Researcher: How does the starting nanobody sit on the protein-export protein SecB from Alphaproteobacteria?

Target: MSKGKKGKKTTDTVNQQSDAAQGGLFSSEAIAGDPASENATERRVISNIQYVKDLSFENPNSPISLRPSNEQPRIEVTVNINAQRLQGETFEVALQALVSAKFQEKTAFLVDLTYAGVFTLEQIPDEEREAILLVYCPTLLFPFVRRIISDTTRDGGFPPLMVDPIDFSNLYQSRKRQNRQEVA

Starting nanobody: QVQLVESGGGLVQAGGSLRLSCAASRRPLDLAAMAWFRQAPGKEREFVAKISSLSGSTTYGDSVKGRFTISRDNAEYLVYLQMDSLKPEDTAVYYCAATKWYQLDGPDDEYEYWGQGTQVTVSS

Modelled complex:
């Protein structure tokens, strides 16, 4: 009983020419189709489309907030993630970035950005799905979130804000340790 | 847009058990977490239990740990709170709550959706 014919070999989408790269007299296509398919069917995350779902920018104390200042503003950044199954193993992952900038006690600007992507998970075990959706996918989205915030704050009349890099893996692992309630 | 409806509250003697249910109008997979809170008259609302939608992991408030169990039934859009070894101090209105957001860098989750609550009364 061959493991190779459990759907991987019967996937005719991979041509019948598996490993036939050296078929000379016969179609070498008939041989080459399977080996790359089996090696290539390990875990894969396909990024299908990305988009802004929502963007809000507020500059409530303009134009006074735009006066030159020697003081650095206090920046607070909060990130949140939503993951929704759309169909099968295709998910929308949305990264929300909430940015608050203040000079001492007064708001300079506020940004509320939700940026999303649609991802298809292939050959991802169920136990790994959460980390893919809450770490890997947000990591792919974050550079675009960072760029949009920079552009938006520049258009708001402020020096462009470059949000610090976020290590989603460390945040995810720290949150899991916290939820284990190791003190109890 | 998300509607949450609690049921199963009532009167029970100390030491008894009760199971609360929360029906959601949307699939639990569309929500990052669902939780139970409670509020006794004149007191602040208190966290009771939480269950994560992606992993099924659970978290409990210190006052109920070991006595209460949160669980879910994704096929029926239900979340349960099993309450055992009930005490008079468990008397409160119990609320179901839900959020769409996984909050990786904050102390506590914030919940956007709330049910109307169900009364639980534990008599001595």
């Amino acid at each position: 009983m061959s493991k190779g014919k459990k759907g991987k070999k019967t996937t005719d989408t991979v041509n019948q020419q598996s490993d036939a790269a050296q078929g000379g007299l016969f179609s070498s296509e008939a041989i080459a189709g399977d080996p790359a398919s089996e090696n290539a069917t390990e875990r894969r995350v396909i990024s299908n489309i990305q988009y802004v779902k929502d963007l809000s920018f507020e500059n409530p104390n303009s134009p006074i907030s735009l006066r030159p200042s020697n003081e650095q503003p206090r920046i607070e950044v909060t990130v949140n993630i939503n993951a929704q199954r759309l169909q099968g193993e295709t998910f929308e992952v949305a990264l929300q970035a909430l940015v608050s900038a203040k000079f001492q006690e007064k708001t300079a600007f506020l940004v509320d950005l939700t940026y999303a992507g649609v991802f298809t998970l292939e050959q991802i075990p169920d136990e790994e799905r959460e980390a893919i959706l809450l770490v890997y996918c947000p990591t792919l989205l974050f550079p675009f979130v960072r760029r949009i915030i920079s552009d938006t704050t520049r258009d708001g009349g402020f020096p462009p804000l470059m949000v610090d890099p976020i290590d989603f893996s460390n945040l995810y692992q720290s949150r899991k340790r916290q939820n284990r309630q190791e003190v109890a | 847009q998300v509607q949450l409806v609690e049921s199963g509250g009532g009167l029970v003697q100390a030491g008894g058990s009760l199971r609360l249910s929360c029906a959601a109008s949307r699939r639990p997979l569309d929500l990052a977490a669902m939780a139970w809170f409670r509020q006794a008259p004149g007191k602040e609302r208190e966290f009771v239990a939480k269950i994560s939608s992606l992993s099924g992991s659970t978290t409990y408030g210190d006052s109920v740990k070991g006595r209460f169990t949160i669980s879910r039934d994704n096929a029926e859009y239900l979340v349960y709170l099993q309450m055992d070894s009930l005490k008079p101090e468990d008397t409160a209105v119990y609320y179901c709550a839900a959020t769409k957001w996984y909050q990786l860098d904050g102390p506590d989750d914030e919940y956007e959706y709330w049910g109307q609550g169900t009364q639980v009364t534990v008599s001595s």

Modeller: All structures and outcomes here are computed, not measured. Numbering is sequential along each chain. CDR3 lies along the target strand around Ile81 and reaches the helix bearing Arg175, while CDR2 meets target helix residues Glu130, Leu133 and Leu134.

Researcher: Our swaps are all in the nanobody, each made on the reference, the best design so far. What about p.Asp30Asn/p.Gln103Arg/p.Leu104Val?

Modeller: Asp30 in CDR1 grazes target Asn82 and Gln84. In CDR3, Gln103 contacts target Asn80 and Arg175, and Leu104 rests against Ile81, Phe168 and Leu171. The round is predicted to boost binding and becomes the reference. Asn30 gains a backbone hydrogen bond with target Asn82, Val104 pairs backbones with Val79, and Asp108 replaces Asp109 as Arg175's salt-bridge partner. Valine's preference for strands may help, though no swap is isolated.

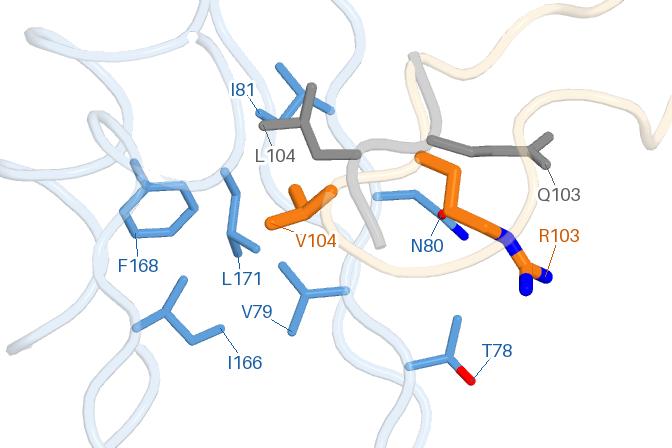
The swaps p.Leu104Val/p.Gln103Arg near target Val79 and Ile81, with old side chains gray, new ones orange and target residues blue. These views use one predicted model apiece and draw its polar contacts as dashes; a bond that most other predictions lack is treated as absent in the text.

Researcher: And p.Ser55Thr/p.Thr58Ile/p.Thr59Ser/p.Tyr102Asp?

Modeller: In CDR2, Ser55 hydrogen-bonds to target Glu130, and both threonines skim Val183. CDR3's Tyr102 pairs backbones with target Ile81 and packs against it and Leu134. The predicted effect is strongly negative. No reliable pose emerges, plausibly because aspartate puts charge on a hydrophobic patch.

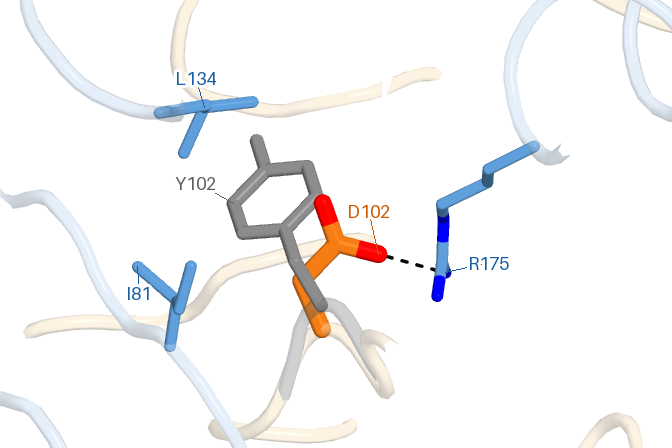
The swap p.Tyr102Asp near target Ile81 and Leu134.

Researcher: What of p.Tyr102Asp/p.Arg103Trp/p.Asp108Lys?

Modeller: Besides Tyr102's packing, this involves Arg103's backbone hydrogen bond and CDR3 Asp108's salt bridge, both with target Arg175. It is predicted to diminish binding sharply. The placement is uncertain, and Lys108 may repel Arg175.

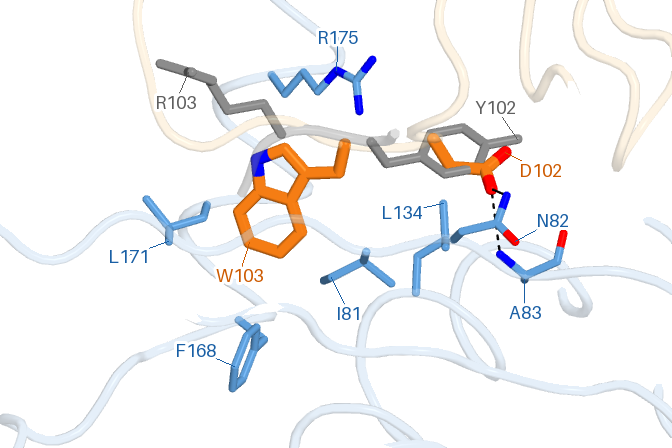
The swaps p.Tyr102Asp/p.Arg103Trp near target Ile81 and Arg175.

Researcher: How about p.Tyr102Phe/p.Arg103Leu/p.Val104Met?

Modeller: These residues grip target Val79, Ile81 and Arg175 through backbone bonds. The predicted effect is very negative. Without a dependable pose, I can only suspect disturbed strand pairing.

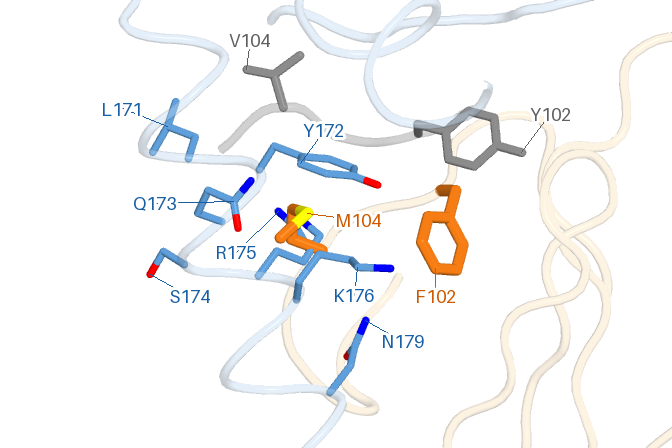
The swaps p.Val104Met/p.Tyr102Phe, overlaid on the reference pose, with target Leu171 and Arg175.

Researcher: And p.Lys50Trp/p.Ser55Asn/p.Thr58Ile/p.Tyr102His?

Modeller: CDR2's Lys50 and Thr58 brush target Asn179 and Val183 respectively, Ser55 bonds to Glu130, and Tyr102 covers Ile81 and Leu134. This is predicted to diminish binding greatly. The nanobody shifts, His102 stops packing against Ile81, and Gly106 loses its backbone bond with Arg175. A smaller, more polar ring may cover the patch poorly.

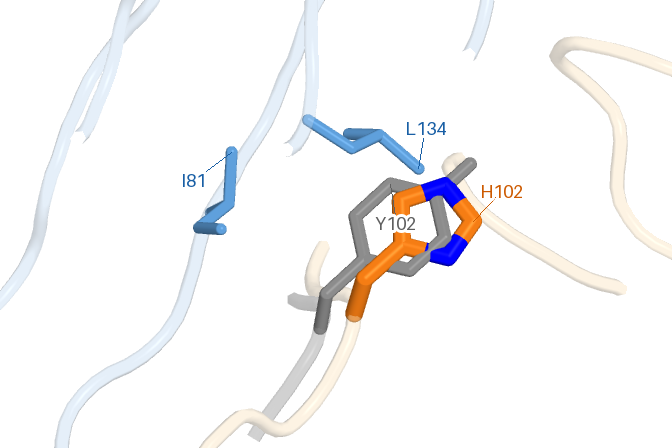
The swap p.Tyr102His beside target Ile81 and Leu134, with the old nanobody overlaid on the new pose.

Researcher: What happens with p.Ser55Lys/p.Lys100Phe/p.Arg103Tyr/p.Asp108Trp?

Modeller: The outgoing residues make polar contacts with target Glu130, Asn82 and Arg175. The predicted effect is heavily negative. No pose is trustworthy, though losing the salt bridge could contribute.

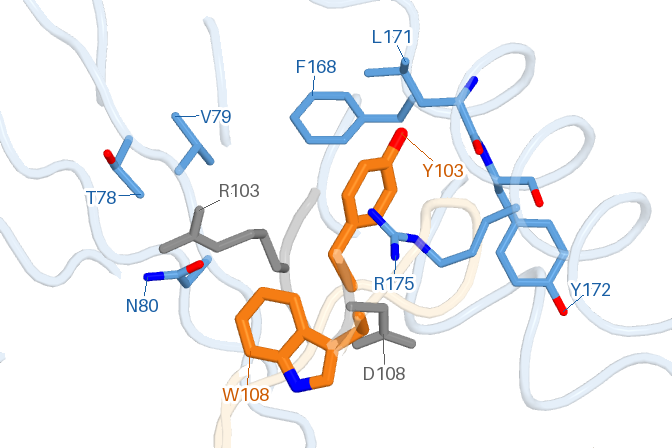
The swaps p.Arg103Tyr/p.Asp108Trp, overlaid on the reference pose, near target Asn80 and Arg175.

Researcher: And p.Ser52Asn alone?

Modeller: Ser52 in CDR2 hydrogen-bonds to target Glu130. The swap is predicted to diminish binding. Asn52 keeps that bond and Val104 gains packing against target Leu171, so the contacts don't explain the decline.

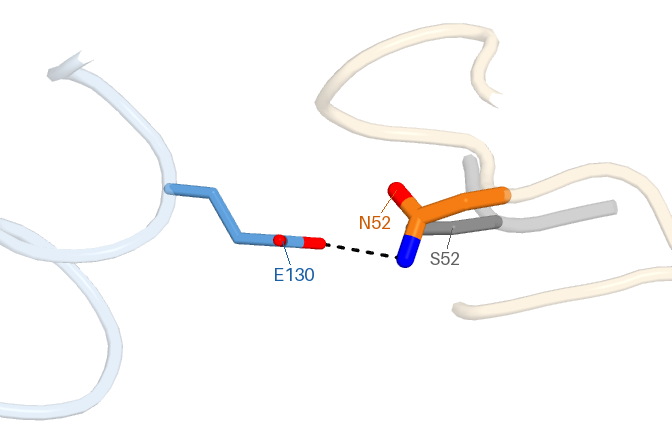
The swap p.Ser52Asn beside target Glu130.

Researcher: What about p.Tyr102Phe alone?

Modeller: Tyr102 lies against target Ile81 and Leu134. Removing its hydroxyl has a strongly negative predicted effect. Phe102 keeps those contacts, and although nanobody Asp105 leaves target Leu171, the cause is unclear.

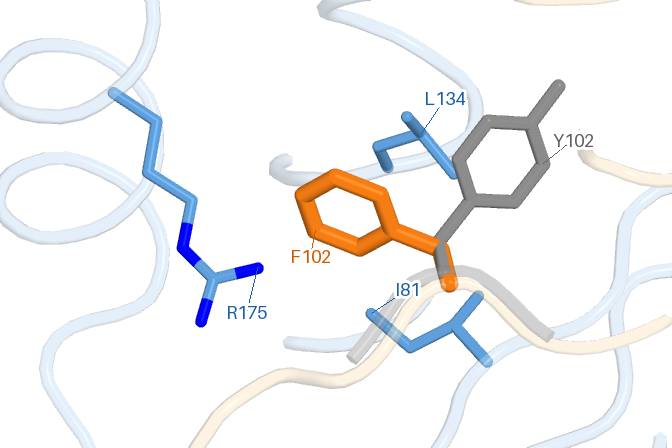
The swap p.Tyr102Phe with target Ile81, Leu134 and Arg175.

Researcher: How does p.Thr59Ser/p.Lys100Tyr/p.Arg103Trp/p.Asp108Arg fare?

Modeller: Thr59 skims the target's tail, Lys100 has a backbone bond with Asn82, and Arg103 and Asp108 engage Arg175. The set is predicted to diminish binding severely. No convincing pose forms, perhaps partly because Arg108 would face another positive charge.

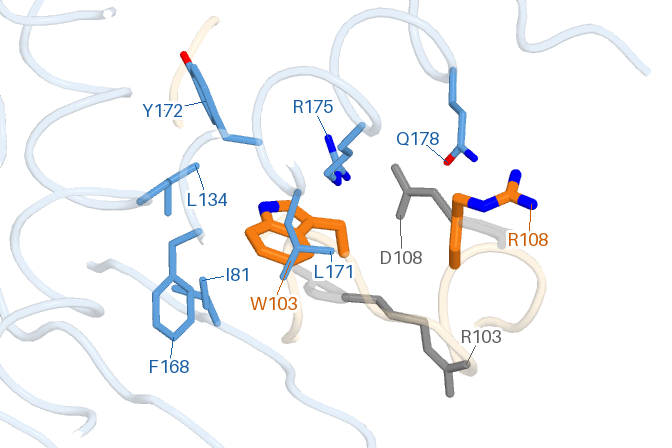
The swaps p.Arg103Trp/p.Asp108Arg near target Phe168 and Arg175.

Researcher: And p.Asn30Ser/p.Ser57Arg/p.Val104Gly/p.Gly106Ala?

Modeller: Asn30 meets target Asn82 and Gln84, and CDR2's Ser57 has no lasting contact. Val104 nestles against target Val79, Ile81 and Phe168, while Gly106 bonds to Arg175. The predicted effect is sharply negative. The pose is unresolved, but Gly104 would remove hydrophobic packing and could loosen the loop.

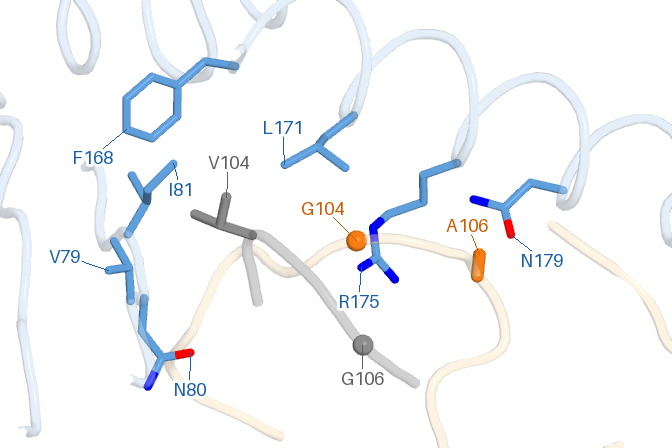
The swaps p.Val104Gly/p.Gly106Ala, overlaid on the reference pose, near target Val79 and Arg175.

Researcher: What about p.Asp105Asn?

Modeller: Asp105 in CDR3 leans on target Leu171. The swap is predicted to boost binding and joins the reference. Asn105 hydrogen-bonds to the backbone of target Val77 and Val79. Unlike aspartate, its amide can donate hydrogen bonds, which probably suits an exposed strand edge.

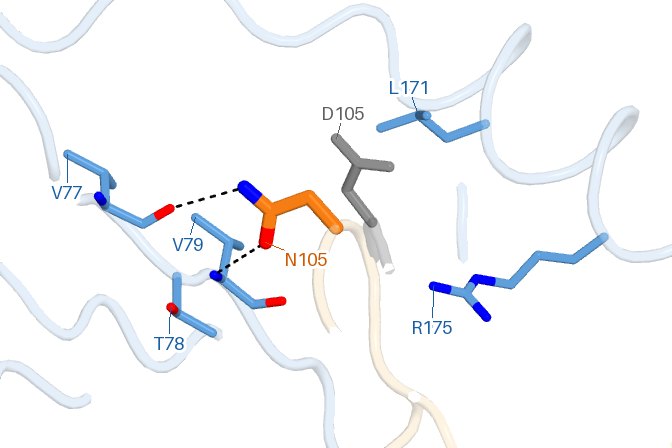
The swap p.Asp105Asn beside target Val77, Val79 and Leu171.

Researcher: And p.Pro28Ile/p.Leu31Phe/p.Ser52Asn/p.Tyr102Phe?

Modeller: CDR1's Pro28 and Leu31 make no persistent target contact, Ser52 now only grazes Glu130, and Tyr102 still covers Ile81 and Leu134. The predicted effect is positive, so these swaps carry forward. Asn52 bonds to target Glu130 while Ser55 lets go, Phe102 keeps the ring's contacts, and Ile28 and Phe31 stay off the interface. The swaps at 52 and 102 each hurt alone earlier, so context seems to matter, perhaps through Asn105 or CDR1's shape.

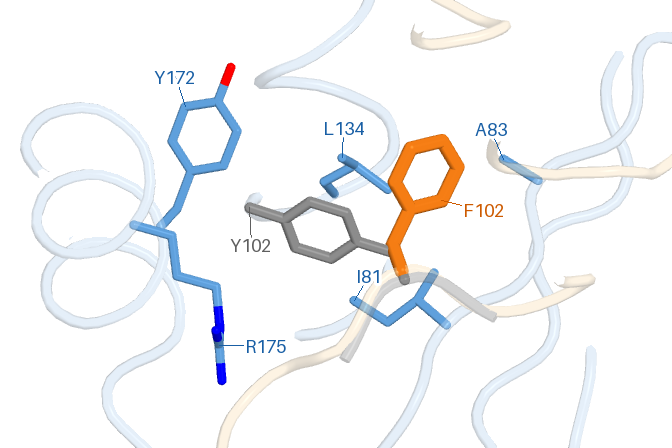
The swap p.Tyr102Phe with target Ile81, Ala83 and Leu134.

Researcher: How about p.Thr58Tyr/p.Phe102Tyr/p.Arg103Lys?

Modeller: Thr58 brushes target Val183, Phe102 covers Ile81 and Leu134, and Arg103 has its backbone bond with Arg175. Together the swaps are predicted to diminish binding. Tyr58 loses that light touch, Tyr102 keeps the contacts, and Lys103 adds packing against target Asn80. These differences offer no clear explanation.

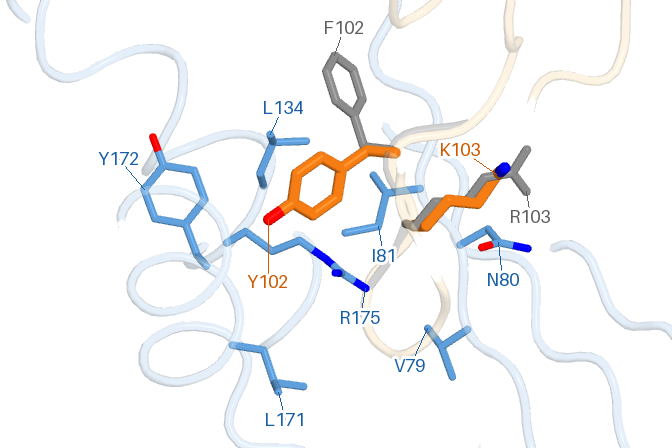
The swaps p.Phe102Tyr/p.Arg103Lys near target Asn80, Ile81 and Arg175.

Researcher: And p.Leu54Phe?

Modeller: Leu54 in CDR2 sits against target Glu130, Leu133 and Leu134. The predicted effect is markedly negative. Phe54 keeps Leu133 and reaches Ala83 but leaves Glu130 and Leu134, suggesting that the rigid ring fits this helix poorly.

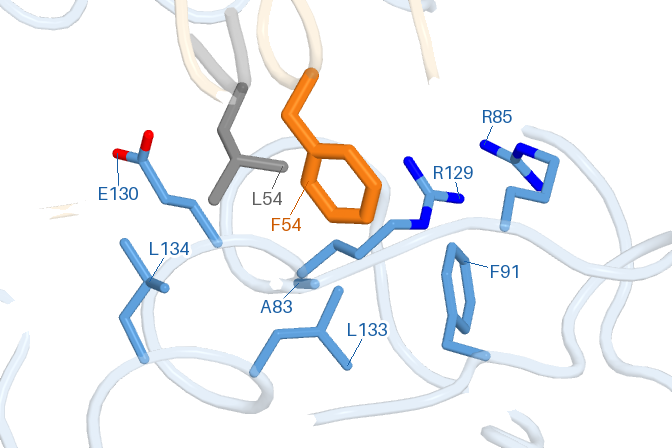
The swap p.Leu54Phe among target Ala83, Glu130, Leu133 and Leu134.

Researcher: What of p.Ser55Asn/p.Arg103Lys/p.Val104Asp?

Modeller: Ser55 skims target Glu130, Arg103 bonds to Arg175, and Val104 packs against Val79, Ile81 and Phe168. This is predicted to diminish binding steeply. No credible pose remains, and burying Asp104's charge is a likely contributor.

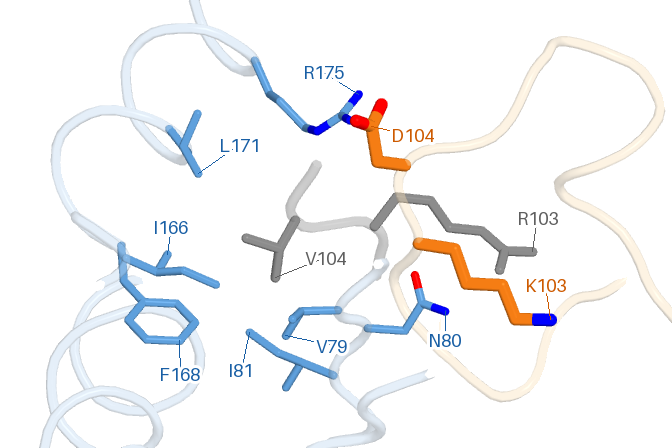
The swaps p.Val104Asp/p.Arg103Lys, overlaid on the reference pose, near target Val79, Ile81 and Phe168.

Researcher: And p.Phe102Leu?

Modeller: Phe102 spans target Ile81 and Leu134. The predicted effect is strongly negative. Leu102 keeps the backbone pairing but loses the packing, and the nanobody shifts. Leucine seems too small to bridge strand and helix.

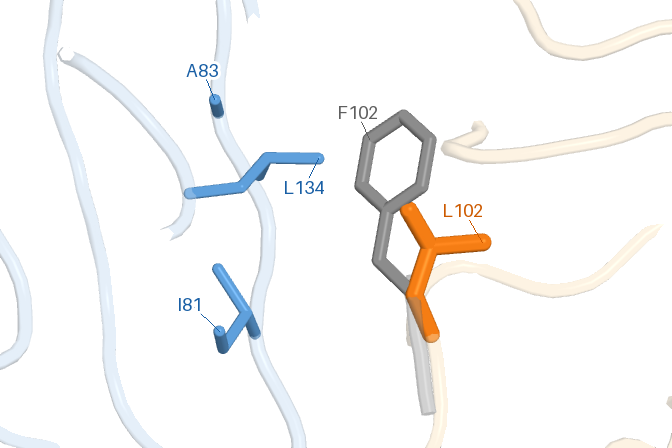
The swap p.Phe102Leu near target Ile81 and Leu134.

Researcher: Which design comes out best?

Modeller: The reference from round twelve, predicted to bind far better than the start, with a confidently modelled interface. It carries p.Pro28Ile/p.Asp30Asn/p.Leu31Phe/p.Ser52Asn/p.Tyr102Phe/p.Gln103Arg/p.Leu104Val/p.Asp105Asn.

Final nanobody: QVQLVESGGGLVQAGGSLRLSCAASRRILNFAAMAWFRQAPGKEREFVAKINSLSGSTTYGDSVKGRFTISRDNAEYLVYLQMDSLKPEDTAVYYCAATKWFRVNGPDDEYEYWGQGTQVTVSS

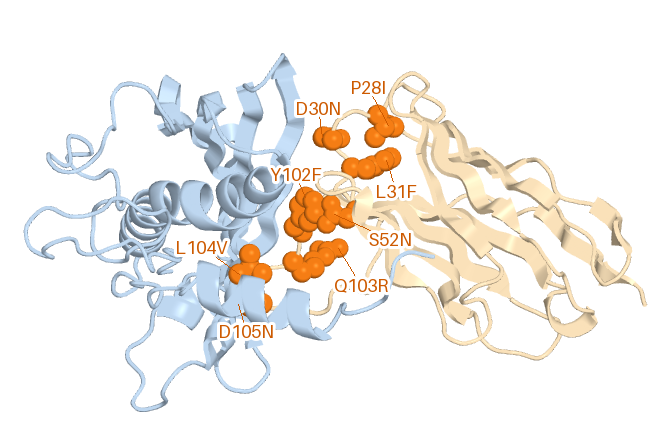
The whole final complex, target pale blue and nanobody pale orange, with side chains differing from the start as orange spheres.

Researcher: So what does this target want?

Modeller: The predictions favor a CDR3 that pairs backbones with target Val79 and Ile81. On the nanobody, that means phenylalanine or tyrosine at 102, depending on context, a compact hydrophobic valine at 104, and an amide at 105 for the strand edge. Trp101 lies across the target strand, Asn30 and Lys100 meet Asn82, and Asp108 and the loop backbone hold Arg175. In CDR2, they favor leucine at 54 and a hydrogen-bond donor facing target Glu130.

They disfavor leucine at 102 and phenylalanine at 54. Aspartate at 102 or 104 and positive charge at 108 also look unsuitable, though these appear only alongside other swaps.